# Mutating a minibinder against bacterial RNA pyrophosphohydrolase

Target, bacterial RNA pyrophosphohydrolase: MNNIEIMKNKLKMRRAVGIILIRDDGLVWTGKRKNGPGVRLDEKNLWQMPQGGIDDGEKPLEAAYRELEEETGTKSAKVLFEHESWFEYELPNELIGKVISGFKGQRQKWFLMKFTGNDSEFNLNKHTPEFDEWMWRDLSTMPNLVVDFKRPLYEKLVKEFTAEIRKNITI

Starting binder: PPQAARRAEIARLELEKAALERQEAELERLAASFARRSQSGGGPSGERNLQMADELYELLQRDRDELRRVERQLRAAERRLSQ

Co-folded model of the target and the binder:
Amino acid sequence: MNNIEIMKNKLKMRRAVGIILIRDDGLVWTGKRKNGPGVRLDEKNLWQMPQGGIDDGEKPLEAAYRELEEETGTKSAKVLFEHESWFEYELPNELIGKVISGFKGQRQKWFLMKFTGNDSEFNLNKHTPEFDEWMWRDLSTMPNLVVDFKRPLYEKLVKEFTAEIRKNITI
Amino acid sequence: PPQAARRAEIARLELEKAALERQEAELERLAASFARRSQSGGGPSGERNLQMADELYELLQRDRDELRRVERQLRAAERRLSQ
């Protein structure tokens, strides 16, 4: 076991939620993360679905609604499905030495939610902005649009949620 | 005693907040540095610098999410202390 693996064994997994918010036709809500200050960047791999940490004492579903509202501006969602498993990913090894908080990755509880409002409800500037654009997309496109180390996570989300999404299309 | 525990909780949260603010500043600086290097270099080194900048912006997003969590907890703890 090398030094990086020893360091990773001492680090914890951050508890978080993720939200697959679907429209009537089964497309999912996605946001483009804001770039860092001061420098233009290539905009590839900046897309994601809403996600965020679970507060101490907060139930995963409570965190999902809070994160959805904070990141998208809407509370107009109905839970359709909470996946039974937690989804995990770890940080790339080259980033481990830069982590101060003691986390090596995240454990994420994922919820499928039906959007029950109008697109006019989305307001990326309602709180501290996380995204500067949003778009409805086919879930299957997302593994190629996220940051590289999240690709396996999003491939698993496609595998685990596609059938459930299709079951809930109401067009 | 409940008040001493509440003050200790606030003190811990303030230390965590300060650590996250320092990390935020460091991550911002590093991400900007790699982003600038990706713009001045081509080929494999430019692509690697861009990938590193993207990954550092992910860590920055996590850091800011943790800051929001700690700030919510601080406000709650301060309200409990003031009754």

All structures and binding outcomes here come from computation, and none has been measured.

1. Q: How does the binder's Leu56→Gly variant fare against the incumbent, the best design so far, which here is the starting binder?

A: Its predicted binding is about equal, so the incumbent stays. Leu56, in the binder's second helix, rests against target Leu95, which glycine only grazes. Binder Arg62 gains contact with target Gln106. The leucine pairing appears dispensable.

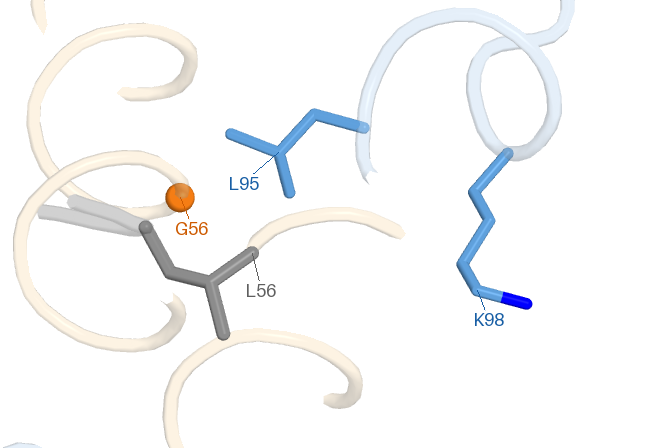
Leu56→Gly beside target Leu95 and Lys98, with the old side chain gray, the new one orange and target residues blue. Each close-up shows one of several predicted models, with close polar atoms joined by dashes; the text follows the consensus of the predictions, so the two can differ.

2. Q: How would Gln51→Glu with Glu66→Leu change the interaction with the target?

A: The pair is predicted to weaken it and is dropped. In the second helix, binder Gln51 has no lasting target contact, while Glu66 forms a salt bridge with target Arg14. Leucine cannot supply that charge, a plausible cost, but the variant has no reliable modelled placement and neither mutation is tested alone.

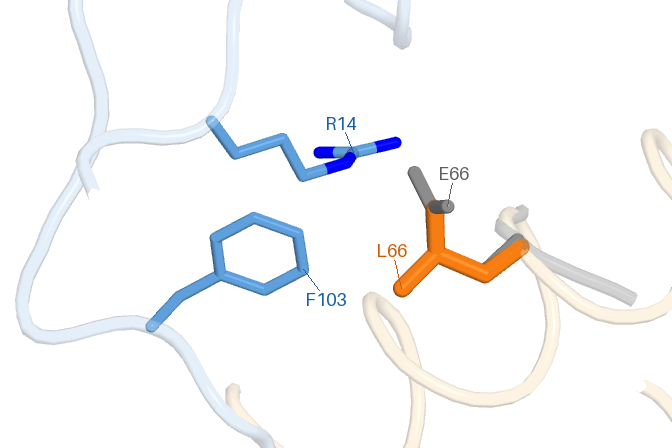
Glu66→Leu with target Arg14 and Phe103.

3. Q: What would you expect Gln23→Met with Arg72→Met to do to binding strength?

A: Probably weaken it, according to the prediction, so the incumbent stands. Binder Gln23, in the first helix, hydrogen-bonds to the backbone of target Ile100. Binder Arg72, in the second, forms salt bridges with target Asp55 and Glu70. Methionine suits neither polar role, though the variant's position on the target is too uncertain to show which loss matters.

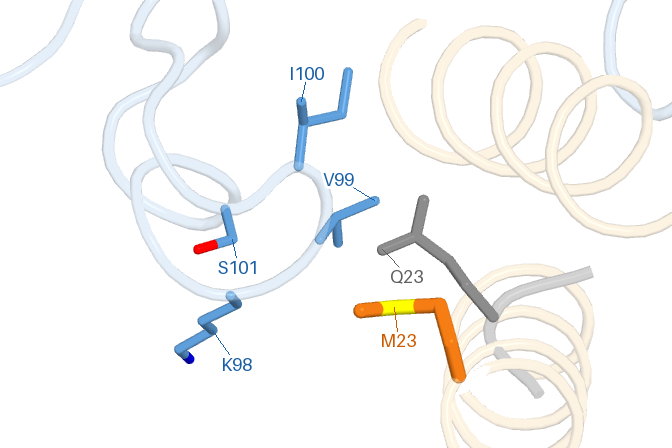
Gln23→Met with target Lys98, Val99, Ile100 and Ser101.

4. Q: Would the binder bind better or worse after Gln61→Arg?

A: Worse, as modelled, and the mutation is discarded. Binder Gln61, midway along the second helix, hydrogen-bonds to target Arg33 and Glu130. No dependable complex emerges with arginine. A longer, positive side chain may fit poorly beside target Arg33, even with a glutamate nearby.

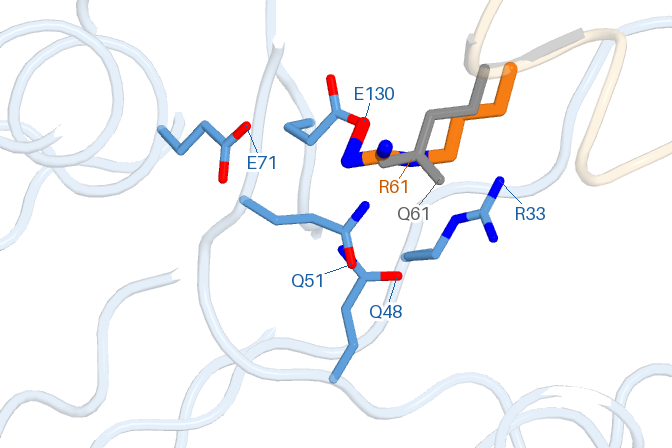
Gln61→Arg with target Arg33, Gln48, Gln51, Glu71 and Glu130.

5. Q: True or false: Glu58→Asp with Arg69→Leu makes the binder weaker.

A: True, it is predicted to be weaker, and neither mutation is kept. In the second helix, binder Glu58 forms salt bridges with target Arg33 and Lys150 and touches Phe149, while binder Arg69 lies against target Asp55. Aspartate shortens the acid's reach, and leucine puts a nonpolar group by a carboxylate. Without a trustworthy placement, the cause stays open.

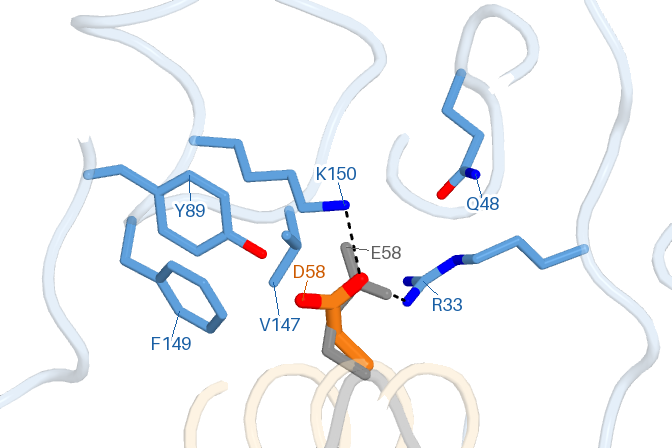
Glu58→Asp with target Arg33, Gln48, Tyr89, Val147, Phe149 and Lys150.

6. Q: How does the Glu55→Tyr variant fare compared with the incumbent?

A: It fares better in the prediction and becomes the incumbent. Binder Glu55, in the second helix, sits against target Pro92, Leu95 and Phe149, close to the like charge of Glu94. Tyrosine keeps those hydrophobic neighbours and removes the repulsion. An aromatic ring probably suits this nonpolar patch better than an acid, even though binder Leu59 loses touch with target Leu95.

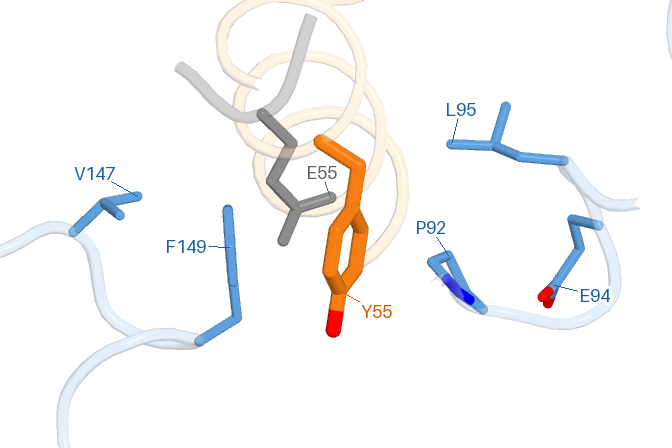
Glu55→Tyr with target Pro92, Glu94, Leu95, Val147 and Phe149.

7. Q: How would Leu50→Ser change the interaction?

A: It likely wouldn't change the predicted binding, so the Tyr55 design remains the incumbent. Binder Leu50, early in the second helix, only brushes target Arg40, and serine finds no regular partner. Binder Arg62 also loses contact with target Phe103. Neither contact seems to contribute much.

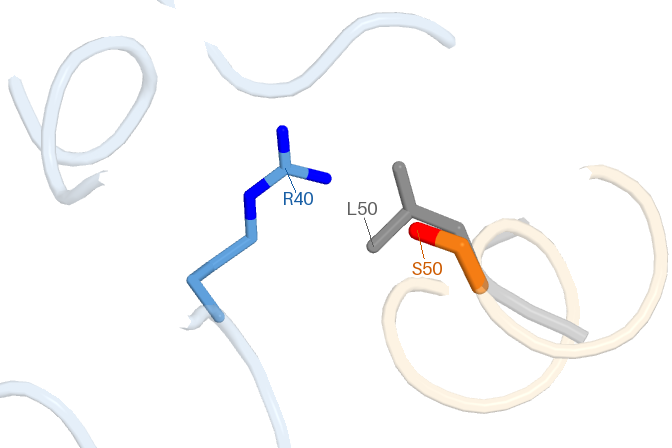
Leu50→Ser with target Arg40.

8. Q: What would you expect Glu26→Lys to do to binding strength, if anything?

A: Probably nothing, by the prediction, and it is not adopted. Binder Glu26, in the first helix, makes no consistent target contact, and lysine just reaches target Lys98. The site is probably too peripheral for a charge reversal to matter.

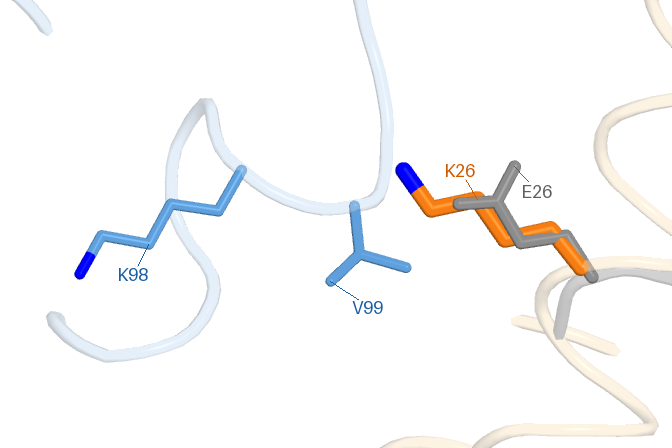
Glu26→Lys with target Lys98 and Val99.

9. Q: Would the binder bind better or worse after Leu50→Met with Asp65→Pro?

A: Worse, in the modelling, so the incumbent holds. Binder Met50 gains contact with target Arg40 and Leu41. However, binder Asp65 forms a salt bridge with target Arg14 and a hydrogen bond to the Gly53 backbone, whereas proline merely leans on target Asp55. The binder shifts, its Glu58 leaving target Tyr89 and Phe149 and its Leu59 leaving target Leu91. Proline is the likelier culprit, since it removes those polar bonds and tends to disrupt a helix, but it is not tested alone.

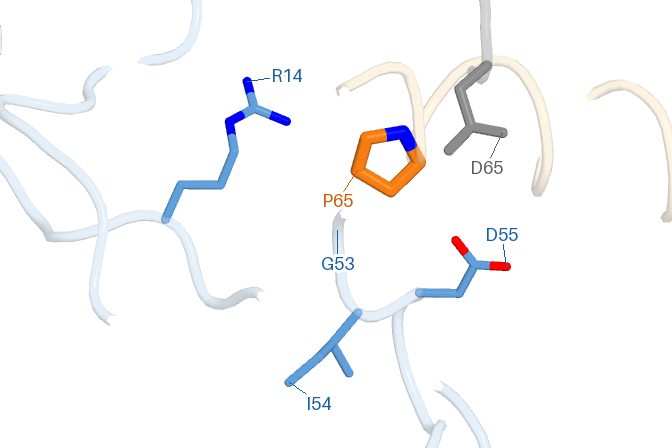
Asp65→Pro, with the old binder laid onto the new pose, beside target Arg14, Gly53, Ile54 and Asp55.

10. Q: True or false: Gln23→His makes the binder weaker.

A: False; its predicted binding barely shifts, and the incumbent is unchanged. In this design, binder Gln23 only skims target Val99 and Ile100, and histidine similarly skims Val99 and Ser101. Binder Ala35 loses contact with target Gly38. Trading one glancing polar contact for another seems to matter little.

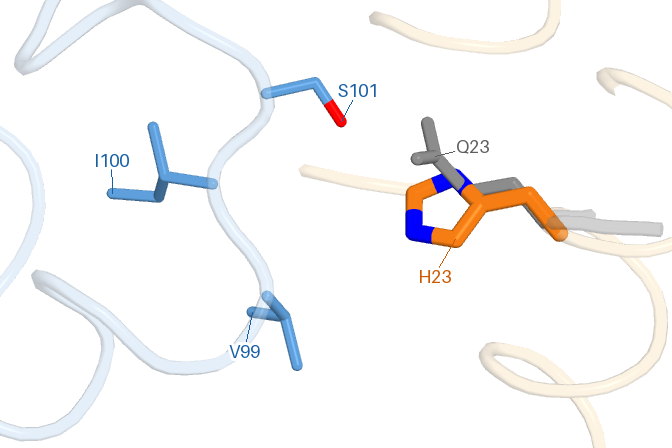
Gln23→His with target Val99, Ile100 and Ser101.

11. Q: How does the Glu28→Val variant fare compared with the incumbent?

A: It is predicted to fare about equally and is set aside. Neither side chain at this position in the binder's first helix engages the target consistently, which probably explains why removing the charge has so little effect.

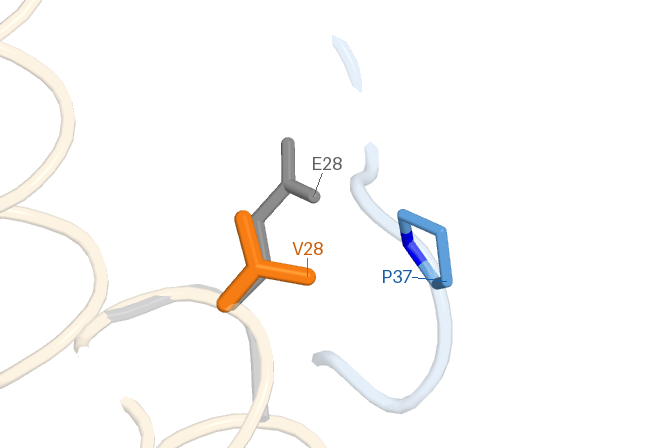
Glu28→Val with target Pro37.

12. Q: How would Leu30→Met with Arg72→Ile change the interaction?

A: The pair is predicted to weaken it greatly and is rejected. The variant cannot be placed reliably on the target. Binder Leu30, in the first helix, has no stable target contact to lose, but isoleucine cannot replace the salt bridges from binder Arg72 to target Asp55 and Glu70. Together with variant 3, this suggests that the arginine matters, although both variants carry a second mutation.

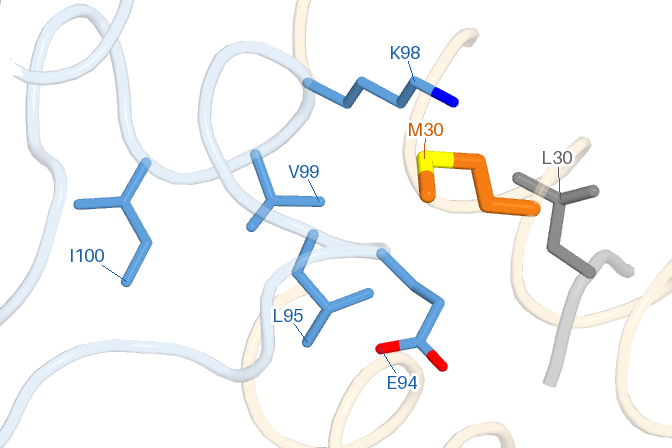
Leu30→Met with target Glu94, Leu95, Lys98, Val99 and Ile100.

13. Q: What would you expect Ala32→Thr with Arg62→Asp to do to binding strength?

A: Strengthen it greatly, according to the prediction, and both mutations pass into the new incumbent. In the first helix, Thr32 gives up the contact that binder Ala32 makes with target Pro37. In the second, binder Arg62 presses its positive charge close to target Arg14, whereas aspartate forms a salt bridge with Arg14 and hydrogen-bonds to target Gln106. Binder Gln51 and Tyr55 gain hydrogen bonds to target Asp148, and Tyr55 reaches Val147, while binder Met52 leaves target Glu94 and Leu95. Turning repulsion into attraction is a plausible explanation, but no variant separates the two mutations.

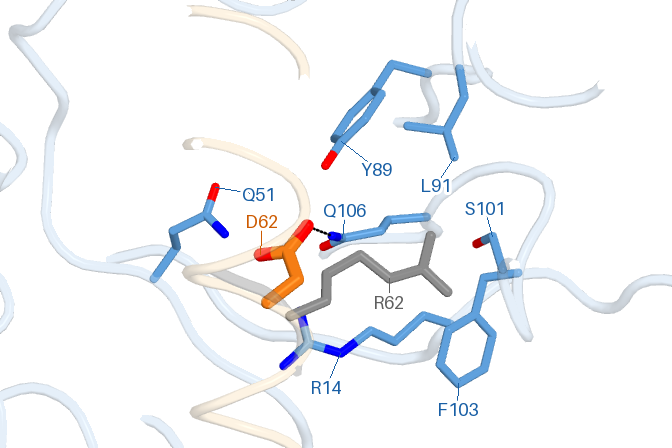
Arg62→Asp with target Arg14, Gln51, Tyr89, Leu91, Ser101, Phe103 and Gln106.

14. Q: Would the binder bind better or worse after Glu58→Ala?

A: Neither; predicted binding is similar, and the incumbent keeps Glu58. Alanine loses the salt bridges to target Arg33 and Lys150 and a hydrogen bond to Gln48, but still touches Val147 and Phe149. New hydrogen bonds may compensate: binder Asp54 uses its backbone to engage target Arg33, and binder Asp62 engages target Gln51. The Glu58 salt bridges appear optional here, so they are a doubtful explanation for variant 5.

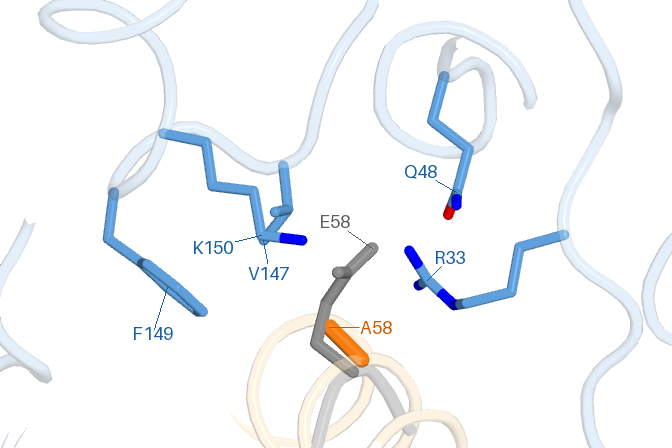
Glu58→Ala with target Arg33, Gln48, Val147, Phe149 and Lys150.

15. Q: True or false: Gln61→Lys makes the binder weaker.

A: True, it is predicted to be much weaker and is not kept. Binder Gln61 lies against target Arg33 and hydrogen-bonds to Gln48 and Glu130. Lysine instead forms salt bridges with target Glu71 and Glu130 and a hydrogen bond to the target's Gln51 backbone. These look attractive, but binder Gln51 and Tyr55 lose their bonds to target Asp148, and Tyr55 leaves Val147. As with arginine in variant 4, a long, positive side chain here may disturb how the helix sits.

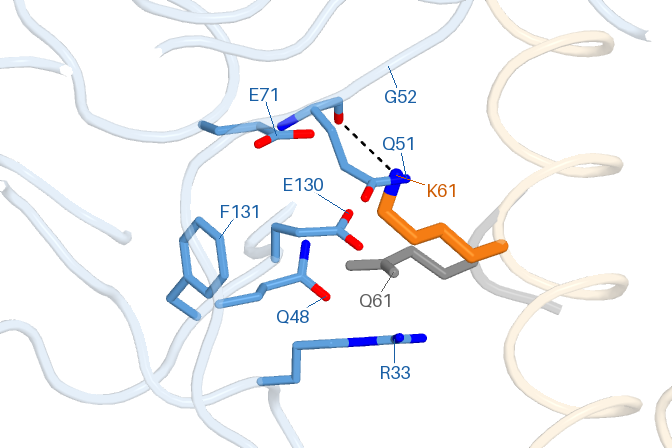
Gln61→Lys with target Arg33, Gln48, Gln51, Gly52, Glu71, Glu130 and Phe131.

16. Q: How does the Arg69→Gln variant fare compared with the incumbent?

A: It fares far worse in the prediction, so Arg69 stays. Glutamine keeps the contact with target Asp55 and adds a hydrogen bond to the backbone of target Asp56, so local contacts do not explain the drop. Farther off, the binder again loses its Asp148 bonds and the contact between its Tyr55 and target Val147. A positive charge beside this acidic target loop may help seat the helix, which would also fit the leucine in variant 5.

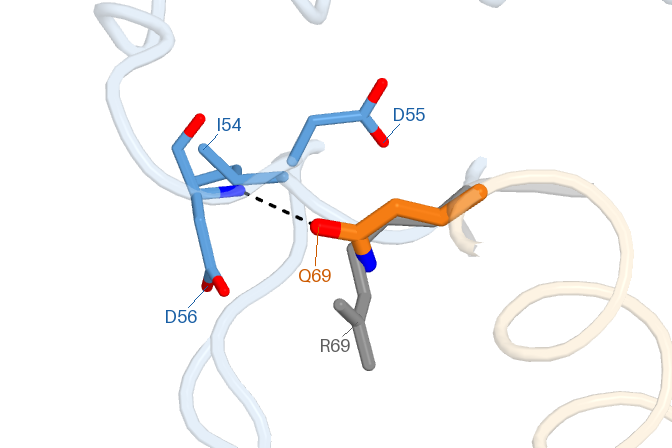
Arg69→Gln with target Ile54, Asp55 and Asp56.

The best design overall is variant 13, carrying Ala32→Thr, Glu55→Tyr and Arg62→Asp. It has a confidently modelled interface and is predicted to bind far better than the starting binder.

Final binder: PPQAARRAEIARLELEKAALERQEAELERLATSFARRSQSGGGPSGERNLQMADYLYELLQDDRDELRRVERQLRAAERRLSQ

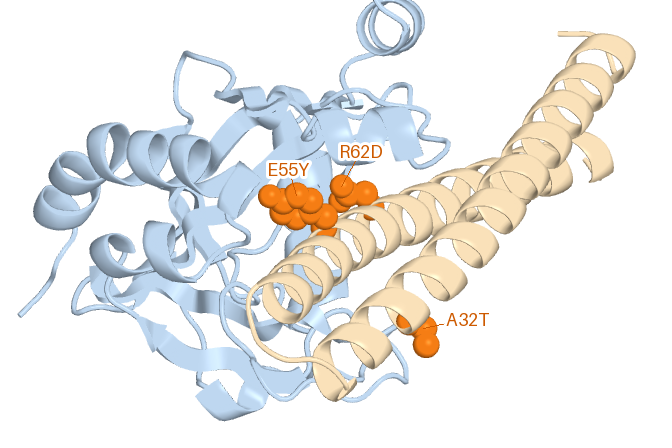
The whole final complex, with the target pale blue, the binder pale orange and side chains that differ from the start as orange spheres.

The predictions favor a binder whose second helix carries the interface. At binder position 55, they favor tyrosine over an acid, set against target Pro92, Leu95, Val147 and Phe149 and hydrogen-bonded to Asp148. Around target Arg14, they favor acidic side chains at binder positions 62, 65 and 66, although each is changed only alongside another mutation. Binder position 61 does best as a neutral, polar glutamine between target Arg33 and Glu130. Arginine is favored at binder position 69 and, less certainly, at 72, facing the acidic surface around target Asp55 and Glu70.

Binder positions 23, 26, 28, 50 and 56 tolerate the single mutations tried, and position 58 accepts alanine. The predictions argue against arginine or lysine at 61, and against uncharged replacements at 69 and probably 72. Proline at 65 and a positive charge facing target Arg14 also look best avoided. An added salt bridge or hydrogen bond is no guarantee of better predicted binding, since contacts farther along the helix can be lost at the same time.